# Substitutions in a minibinder against a Halorhabdus HoxA-like transcriptional regulator

The target is a HoxA-like transcriptional regulator from Halorhabdus.

Target sequence: MAPIQAVLVSSPDEDVVSSLTATLRDRWPTRTATSPDETTRSLDENVTVVVFDTAFAGLSLDDLAAMTTEQSPDAQVLQLGTSMDPNAGRADAVLTHAAETDTICSTVDRLQRRARYNRLLSRFYSLSRARSERASENETDKSAQEIADIKCELDELAAALDDEDLFDAALGSTDGVP

Starting binder sequence: SSKKYPKNSVFYVRFLLYNAKTGEYEEVESYIPAEGKTSKEVFRLFLDEIERILEKYGDEFDELYPINFEEIER

The two are predicted to dock like this:
Amino acid sequence: MAPIQAVLVSSPDEDVVSSLTATLRDRWPTRTATSPDETTRSLDENVTVVVFDTAFAGLSLDDLAAMTTEQSPDAQVLQLGTSMDPNAGRADAVLTHAAETDTICSTVDRLQRRARYNRLLSRFYSLSRARSERASENETDKSAQEIADIKCELDELAAALDDEDLFDAALGSTDGVP
Amino acid sequence: SSKKYPKNSVFYVRFLLYNAKTGEYEEVESYIPAEGKTSKEVFRLFLDEIERILEKYGDEFDELYPINFEEIER
């Protein structure tokens, strides 16, 4: 089942929120938050991109990473603006507040494709592992078909990624691997 | 990209295999010849390699994590 792939716009500036919502809602379900509490309440498994304004006081990329890990595990983060904190968490893409509408849309589109790609890759691993036990010839047909379908969809998504994004997405998150 | 890799291009891939019941890990290395292939074609070979490794080692390990996927110089 494909996720809804909603975008959360998180910014303390209502003009930024209004502008981004007008830009994005034609293409993706778009949620808005103008406070840290509202940002937290607006995250769920259907949010796959967070546009995060670094102008927030009291909400850091590290805070956002903790929230998304728990509530929106597939979410990609587009940082709007430059962080001066070298210890801040890392965003999946960074744009300035001066970025043009087309650049914002194409960046969000790329991140949405990465989120879907990562989810399909995880499912591909899971299904491929499920064949570890020997089974009758008849029982493996459905798994093989679903794996083939996922590979086709991964190929289509890969065509929309540049090489760097493709290879980075293929590795996924390895931070927790010993 | 439609650009093709030059002669003798190779991608290095490394996987961490994990047994969820025991917590044990093992590393497996592989090499994908890339000469004459686009990045998209190399990616497909990477997926094929994952399937091969899981089929070969799937009875002993139930999780796979790609650690490296990068072009190397020969």

The structures here are computed rather than measured, and every verdict on binding comes from a prediction of the interface.

## Y25L

What happens when Tyr25, on the binder's second strand, becomes leucine? Y25L is expected to leave affinity about where it is. The tyrosine only grazes the target's Pro178, and the leucine makes no lasting contact with the target. Such a marginal touch apparently contributes little, and the starting design remains the parent sequence.

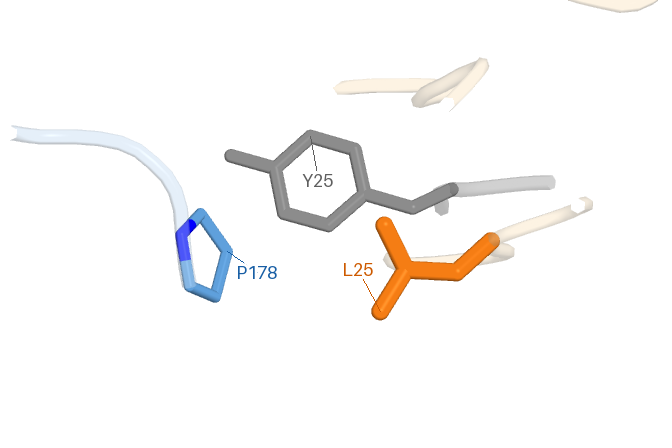
Y25L near the target's Pro178, with the old side chain in gray, the new one in orange and target residues in blue. The close-ups each come from a single predicted structure, whose polar contacts are dashed; the discussion ignores those that don't recur across predictions.

## Y25F

Does it matter if the same position keeps its ring and loses only the hydroxyl? No real change in affinity is expected from Y25F. Like leucine, phenylalanine gives up the faint contact with the target's Pro178 and finds no replacement. Together, the two designs suggest that neither the ring nor the hydroxyl does much for this interface. The parent sequence keeps Tyr25.

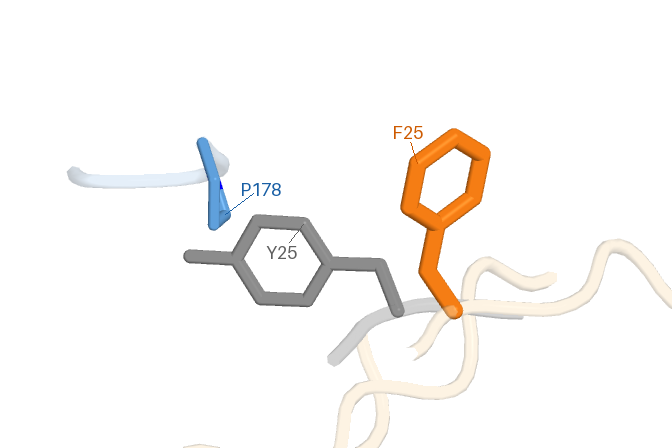
Y25F, shown with the target's Pro178.

## F43I

How does the binder's helix respond to isoleucine in place of Phe43? F43I is expected to enhance affinity. The phenylalanine rests against the target's Tyr117, Leu166 and Ala170, whereas the isoleucine keeps Leu166, leaves the other two and meets Phe167. Elsewhere, the binder's Leu16 loses touch with the target's Val177.

Both side chains are hydrophobic, so the difference is probably one of shape. A compact, branched group may settle beside Leu166 and Phe167 more easily than a broad ring. F43I joins the parent sequence.

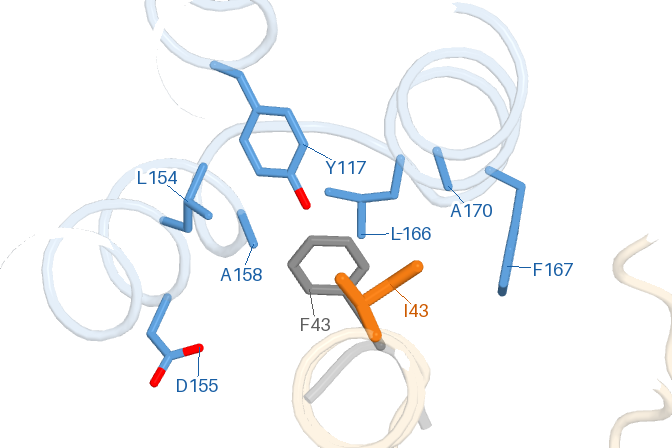
F43I among the target's Tyr117, Leu154, Asp155, Ala158, Leu166, Phe167 and Ala170.

## L54F

Farther along the helix, what comes of exchanging Leu54 for phenylalanine? This substitution is expected to enhance affinity greatly. Leucine lies against the target's Ser128 and Arg129, and phenylalanine keeps both while reaching Tyr125 and Asp175. Nearby, the binder's Phe61 gains contact and a backbone hydrogen bond with the target's Arg129, and the binder's Leu64 gains a backbone hydrogen bond with Thr174. The binder's Pro66 lets go of Tyr125 and Thr174.

A likely reading is that this part of the target has room that leucine leaves unfilled. A flat ring offers a broad face to a tyrosine and to the long side chain of an arginine, and it may also help seat the neighboring binder residues. L54F is carried forward.

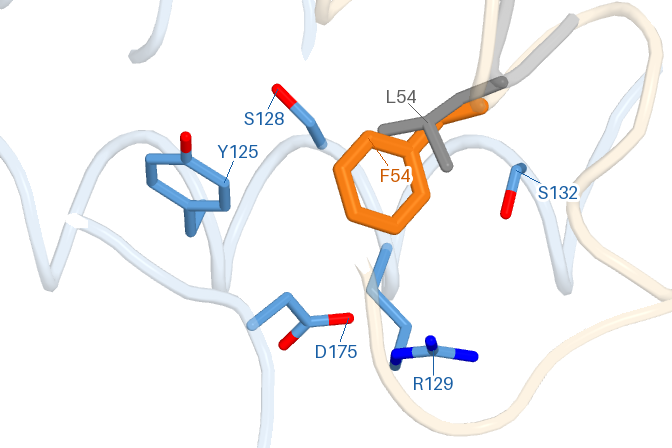
L54F with the target's Tyr125, Ser128, Arg129, Ser132 and Asp175.

## L64S

What if Leu64, on the binder's third strand, becomes a small, polar serine? L64S is expected to reduce affinity sharply. In the parent sequence, Leu64 leans on the target's Tyr125 and makes backbone hydrogen bonds with Thr174 and Asp175. Serine holds none of these. The binder's Phe61 also loses its grip on the target's Arg129, and Phe54 parts from Asp175. A new salt bridge from the binder's Glu55 to the target's Arg131 does not make up the difference.

Serine has the same backbone groups as leucine, so the loss of those hydrogen bonds suggests that the hydrophobic side chain holds this stretch in position. Leu64 stays.

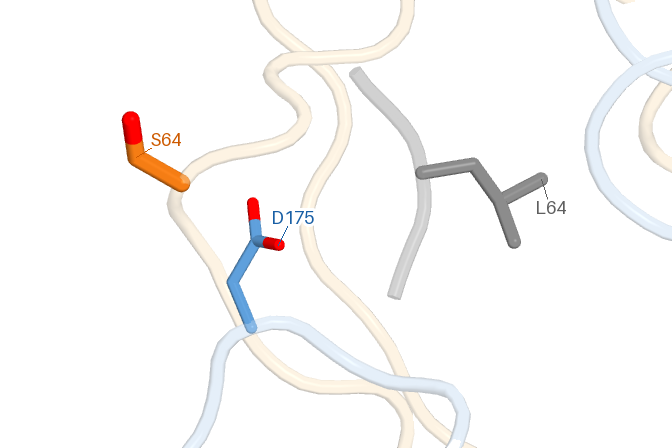
L64S near the target's Asp175, with the old binder laid onto the new pose.

## E55F

What does a phenylalanine do in place of Glu55 on the binder's helix? Affinity is expected to be essentially unchanged by E55F. Neither side chain keeps up any contact with the target. Elsewhere, the binder's Lys40 gains a salt bridge to the target's Asp163, and Pro66 loses contact with the target's Leu171. Unlike the ring next door at position 54, this one seems to have no surface to cover, and it is not adopted.

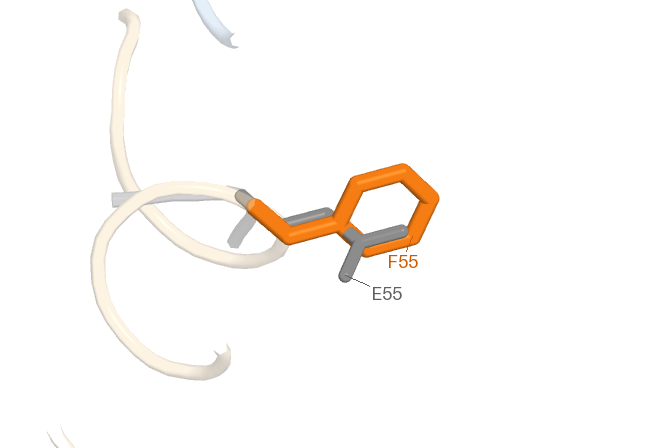
E55F, with no target residue close enough to be drawn.

## I50V

How much does it matter if Ile50, in the binder's helix, is shortened to valine? I50V is expected to have little effect on affinity. Both residues nestle against the target's Phe124 and Tyr125. Valine is one carbon smaller but still branched and hydrophobic, which appears to be enough for this aromatic pair. The parent sequence retains isoleucine.

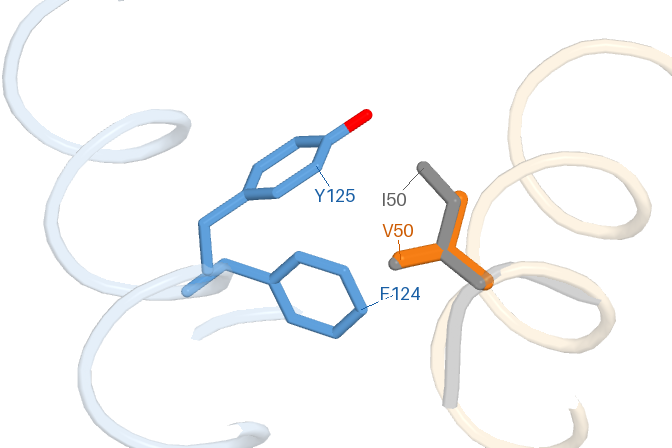
I50V beside the target's Phe124 and Tyr125.

## R44E and F46Y

What follows when the helix takes glutamate for Arg44 and tyrosine for Phe46 together? The pair is expected to reduce affinity by a wide margin. Arg44 forms a salt bridge with the target's Asp155 and lies against Lys151, despite sharing its positive charge. Glu44 loses both contacts and puts a negative charge near Asp155. Tyr46 keeps the phenylalanine's contact with the target's Ala170 and adds a hydrogen bond to that residue's backbone. Farther off, the binder's Phe54 and Leu64 lose their links to the target's Asp175, while Tyr65 and Pro66 pick up Val177 and Thr174.

Turning attraction to Asp155 into repulsion is a plausible cause, but neither substitution is tested alone, so the blame cannot be assigned. Both are left behind.

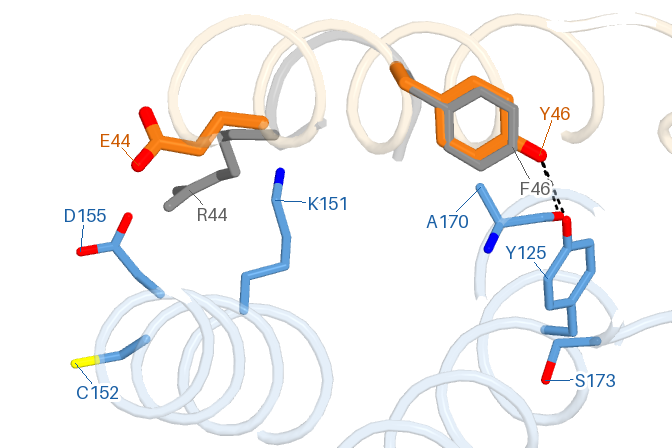
R44E and F46Y with the target's Tyr125, Lys151, Cys152, Asp155, Ala170 and Ser173.

## K40R and F69Y

And if Lys40 in the helix becomes arginine while Phe69 on the third strand becomes tyrosine? Together, K40R and F69Y are expected to enhance affinity. Lys40 touches the target's Ala158. Arg40 instead lies along Asp155 and Ala159, forming both a salt bridge with Asp155 and a hydrogen bond to its backbone. Tyr69 keeps the phenylalanine's contacts with the target's Phe167 and Leu171 but gives up Ala170.

Around them, the binder's Ile43 gains Ala170 and Phe46 gains Leu171. Arg44 is no longer close to the like-charged Lys151, and Phe54 loses Asp175. Arginine can donate hydrogen bonds in several directions, which may suit this acidic spot better than lysine does, although the two substitutions cannot be credited separately. Both enter the parent sequence.

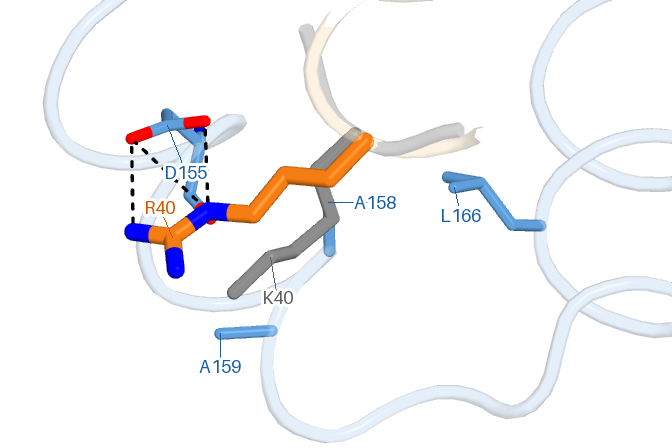
K40R with the target's Asp155, Ala158, Ala159 and Leu166.

## D62N

What is the effect of replacing Asp62, on the binder's third strand, with neutral asparagine? D62N is expected neither to enhance nor to reduce affinity appreciably. The aspartate has a backbone hydrogen bond with the target's Arg129 but sits near the similarly charged Glu133. Asparagine removes that repulsion, yet it loses the hydrogen bond and only brushes the two residues. The effects may cancel, or both may be small. Asp62 remains.

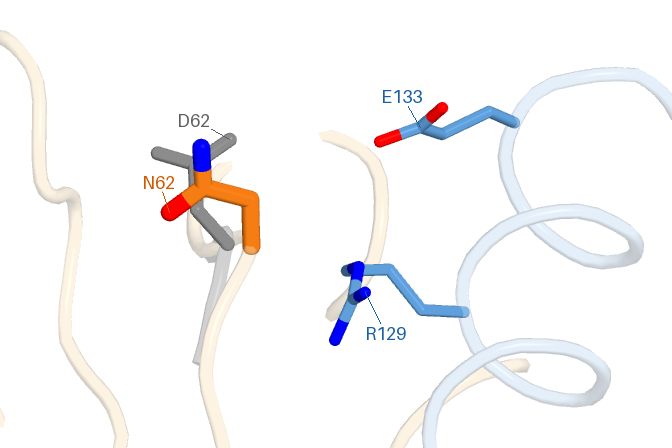
D62N with the target's Arg129 and Glu133.

## I43M

Back in the helix, how does methionine compare with Ile43? The expectation is that I43M reduces affinity. Methionine touches the same target residues as isoleucine: Leu166, Phe167 and Ala170. The binder even gains contacts, from Val42 to Phe167, Leu47 to Lys151 and Pro66 to Tyr125, so the contacts do not explain the decline.

Isoleucine fares better here than either phenylalanine or methionine. One possibility is that the site prefers a short, branched side chain, and that a flexible methionine also pays more to be held still. The parent sequence keeps Ile43.

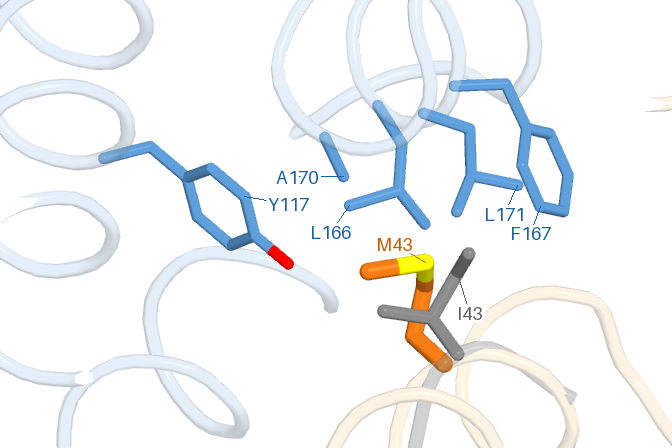
I43M among the target's Tyr117, Leu166, Phe167, Ala170 and Leu171.

## I50V and G58R

What happens when valine at position 50 is combined with arginine for Gly58, later in the same helix? This design is expected to match the parent sequence in affinity, more or less. Val50 preserves the contacts with the target's Phe124 and Tyr125. Arg58 settles against the target's Ser132, which glycine only skims, but the fuller contact brings no evident benefit. Neither substitution is kept.

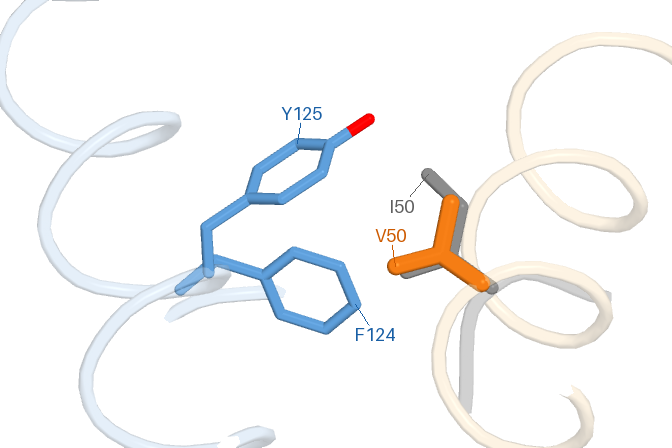
I50V, one of the two substitutions, with the target's Phe124 and Tyr125.

## G58R

Does G58R behave differently on its own? Again, expected affinity hardly moves. This time the arginine makes only glancing contact with the target's Ser132, much as glycine does, and forms no salt bridge. Position 58 probably lies at the rim of the interface, where a long side chain can stay in solvent. Glycine is retained.

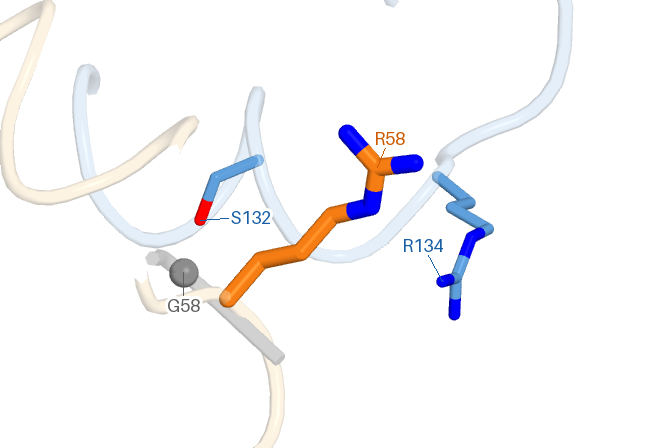
G58R near the target's Ser132 and Arg134.

## I50S

What about serine in place of the binder's Ile50? I50S is expected to reduce affinity substantially. Serine scarcely reaches the target's Phe124 and Tyr125, both of which isoleucine covers. The binder's Leu64 also loses Tyr125, while Arg44 loses its contact and salt bridge with the target's Asp155 and ends up near the positive Lys151.

Since valine is tolerated, the requirement seems to be enough hydrophobic bulk to meet the two rings. A small hydroxyl-bearing group probably leaves a gap and unsettles other parts of the interface. Ile50 stays in the parent sequence.

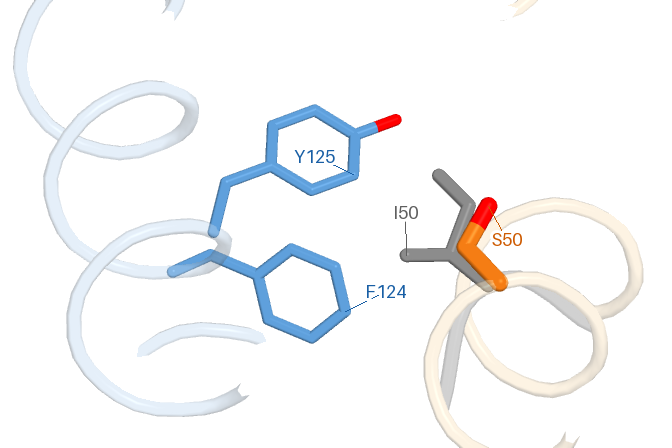
I50S beside the target's Phe124 and Tyr125.

## I50V and D62N

How do I50V in the helix and D62N on the third strand act in combination? Their joint effect on affinity is expected to be negligible. Valine again holds the target's Phe124 and Tyr125. Asparagine again removes the like charge near Glu133 and gives up the backbone hydrogen bond with Arg129, leaving only light contact with each. The pair behaves much as each does alone, and the parent sequence is unchanged.

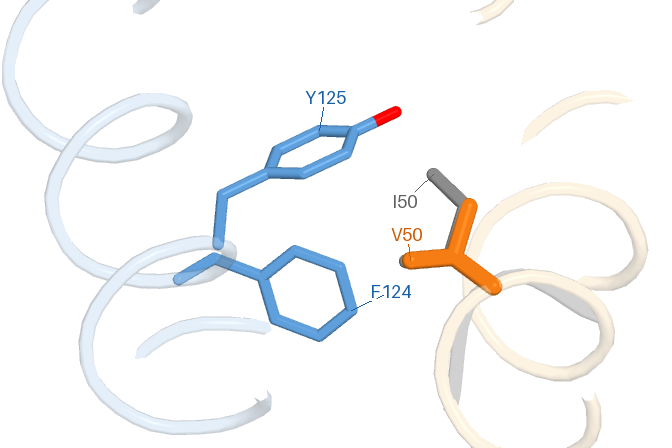
I50V from the design that also carries D62N, with the target's Phe124 and Tyr125.

## I50V

What does I50V do alone, now that the parent sequence carries Arg40 and Tyr69? It is expected to leave affinity much the same. Valine meets the target's Phe124 and Tyr125 just as isoleucine does, so the tolerance for a slightly smaller hydrophobic residue holds in this background too. The substitution is not taken up.

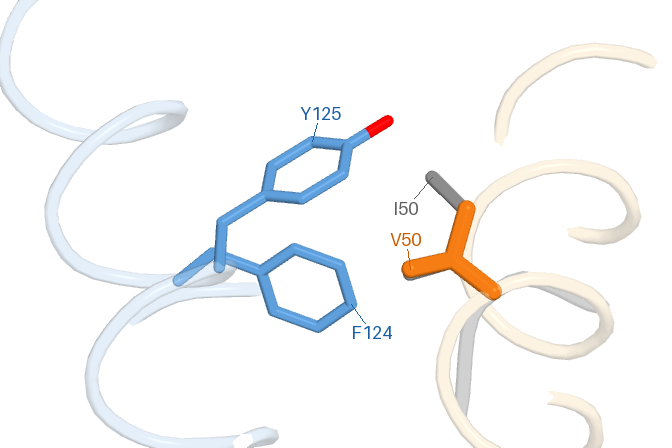
I50V with the target's Phe124 and Tyr125.

## What this target wants from a binder

The best design carries K40R, F43I, L54F and F69Y. Its interface is predicted with confidence, and its affinity is expected to be far higher than that of the starting design.

Final binder sequence: SSKKYPKNSVFYVRFLLYNAKTGEYEEVESYIPAEGKTSREVIRLFLDEIERIFEKYGDEFDELYPINYEEIER

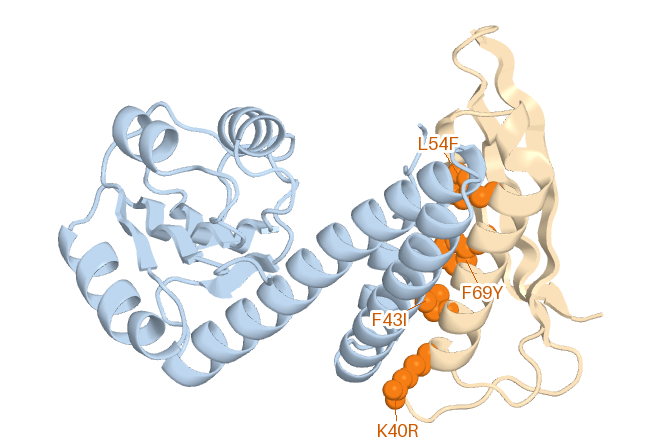
The whole final complex, with the target in pale blue, the binder in pale orange and the side chains that differ from the start as orange spheres.

The predictions favor a binder helix that covers two hydrophobic patches on the target's helices, with help from the third strand. At the patch formed by Leu166, Phe167, Ala170 and Leu171, they favor a compact, branched isoleucine at binder position 43, accompanied by aromatic residues at 46 and 69. Around the target's Phe124, Tyr125, Ser128 and Arg129, they favor isoleucine or valine at 50, phenylalanine at 54 and a hydrophobic leucine at 64.

Charged residues border these patches. The best model has arginines at binder positions 40 and 44 facing the target's Asp155, though both positions are only ever changed alongside another. Its Asp48 and Glu51 pair with the target's Lys151, Glu51 also pairs with Arg131, and Ser39 hydrogen-bonds to Asp163, but no substitution tests these three binder residues.

The predictions argue against serine at 50 or 64, against methionine or phenylalanine at 43, and against the combination of Glu44 and Tyr46, which sets a negative charge beside Asp155. They are largely indifferent to the substitutions tried at 25, 55, 58 and 62. Added bulk is favored where it has target surface to fill, as at position 54, and brings no predicted gain at the edges.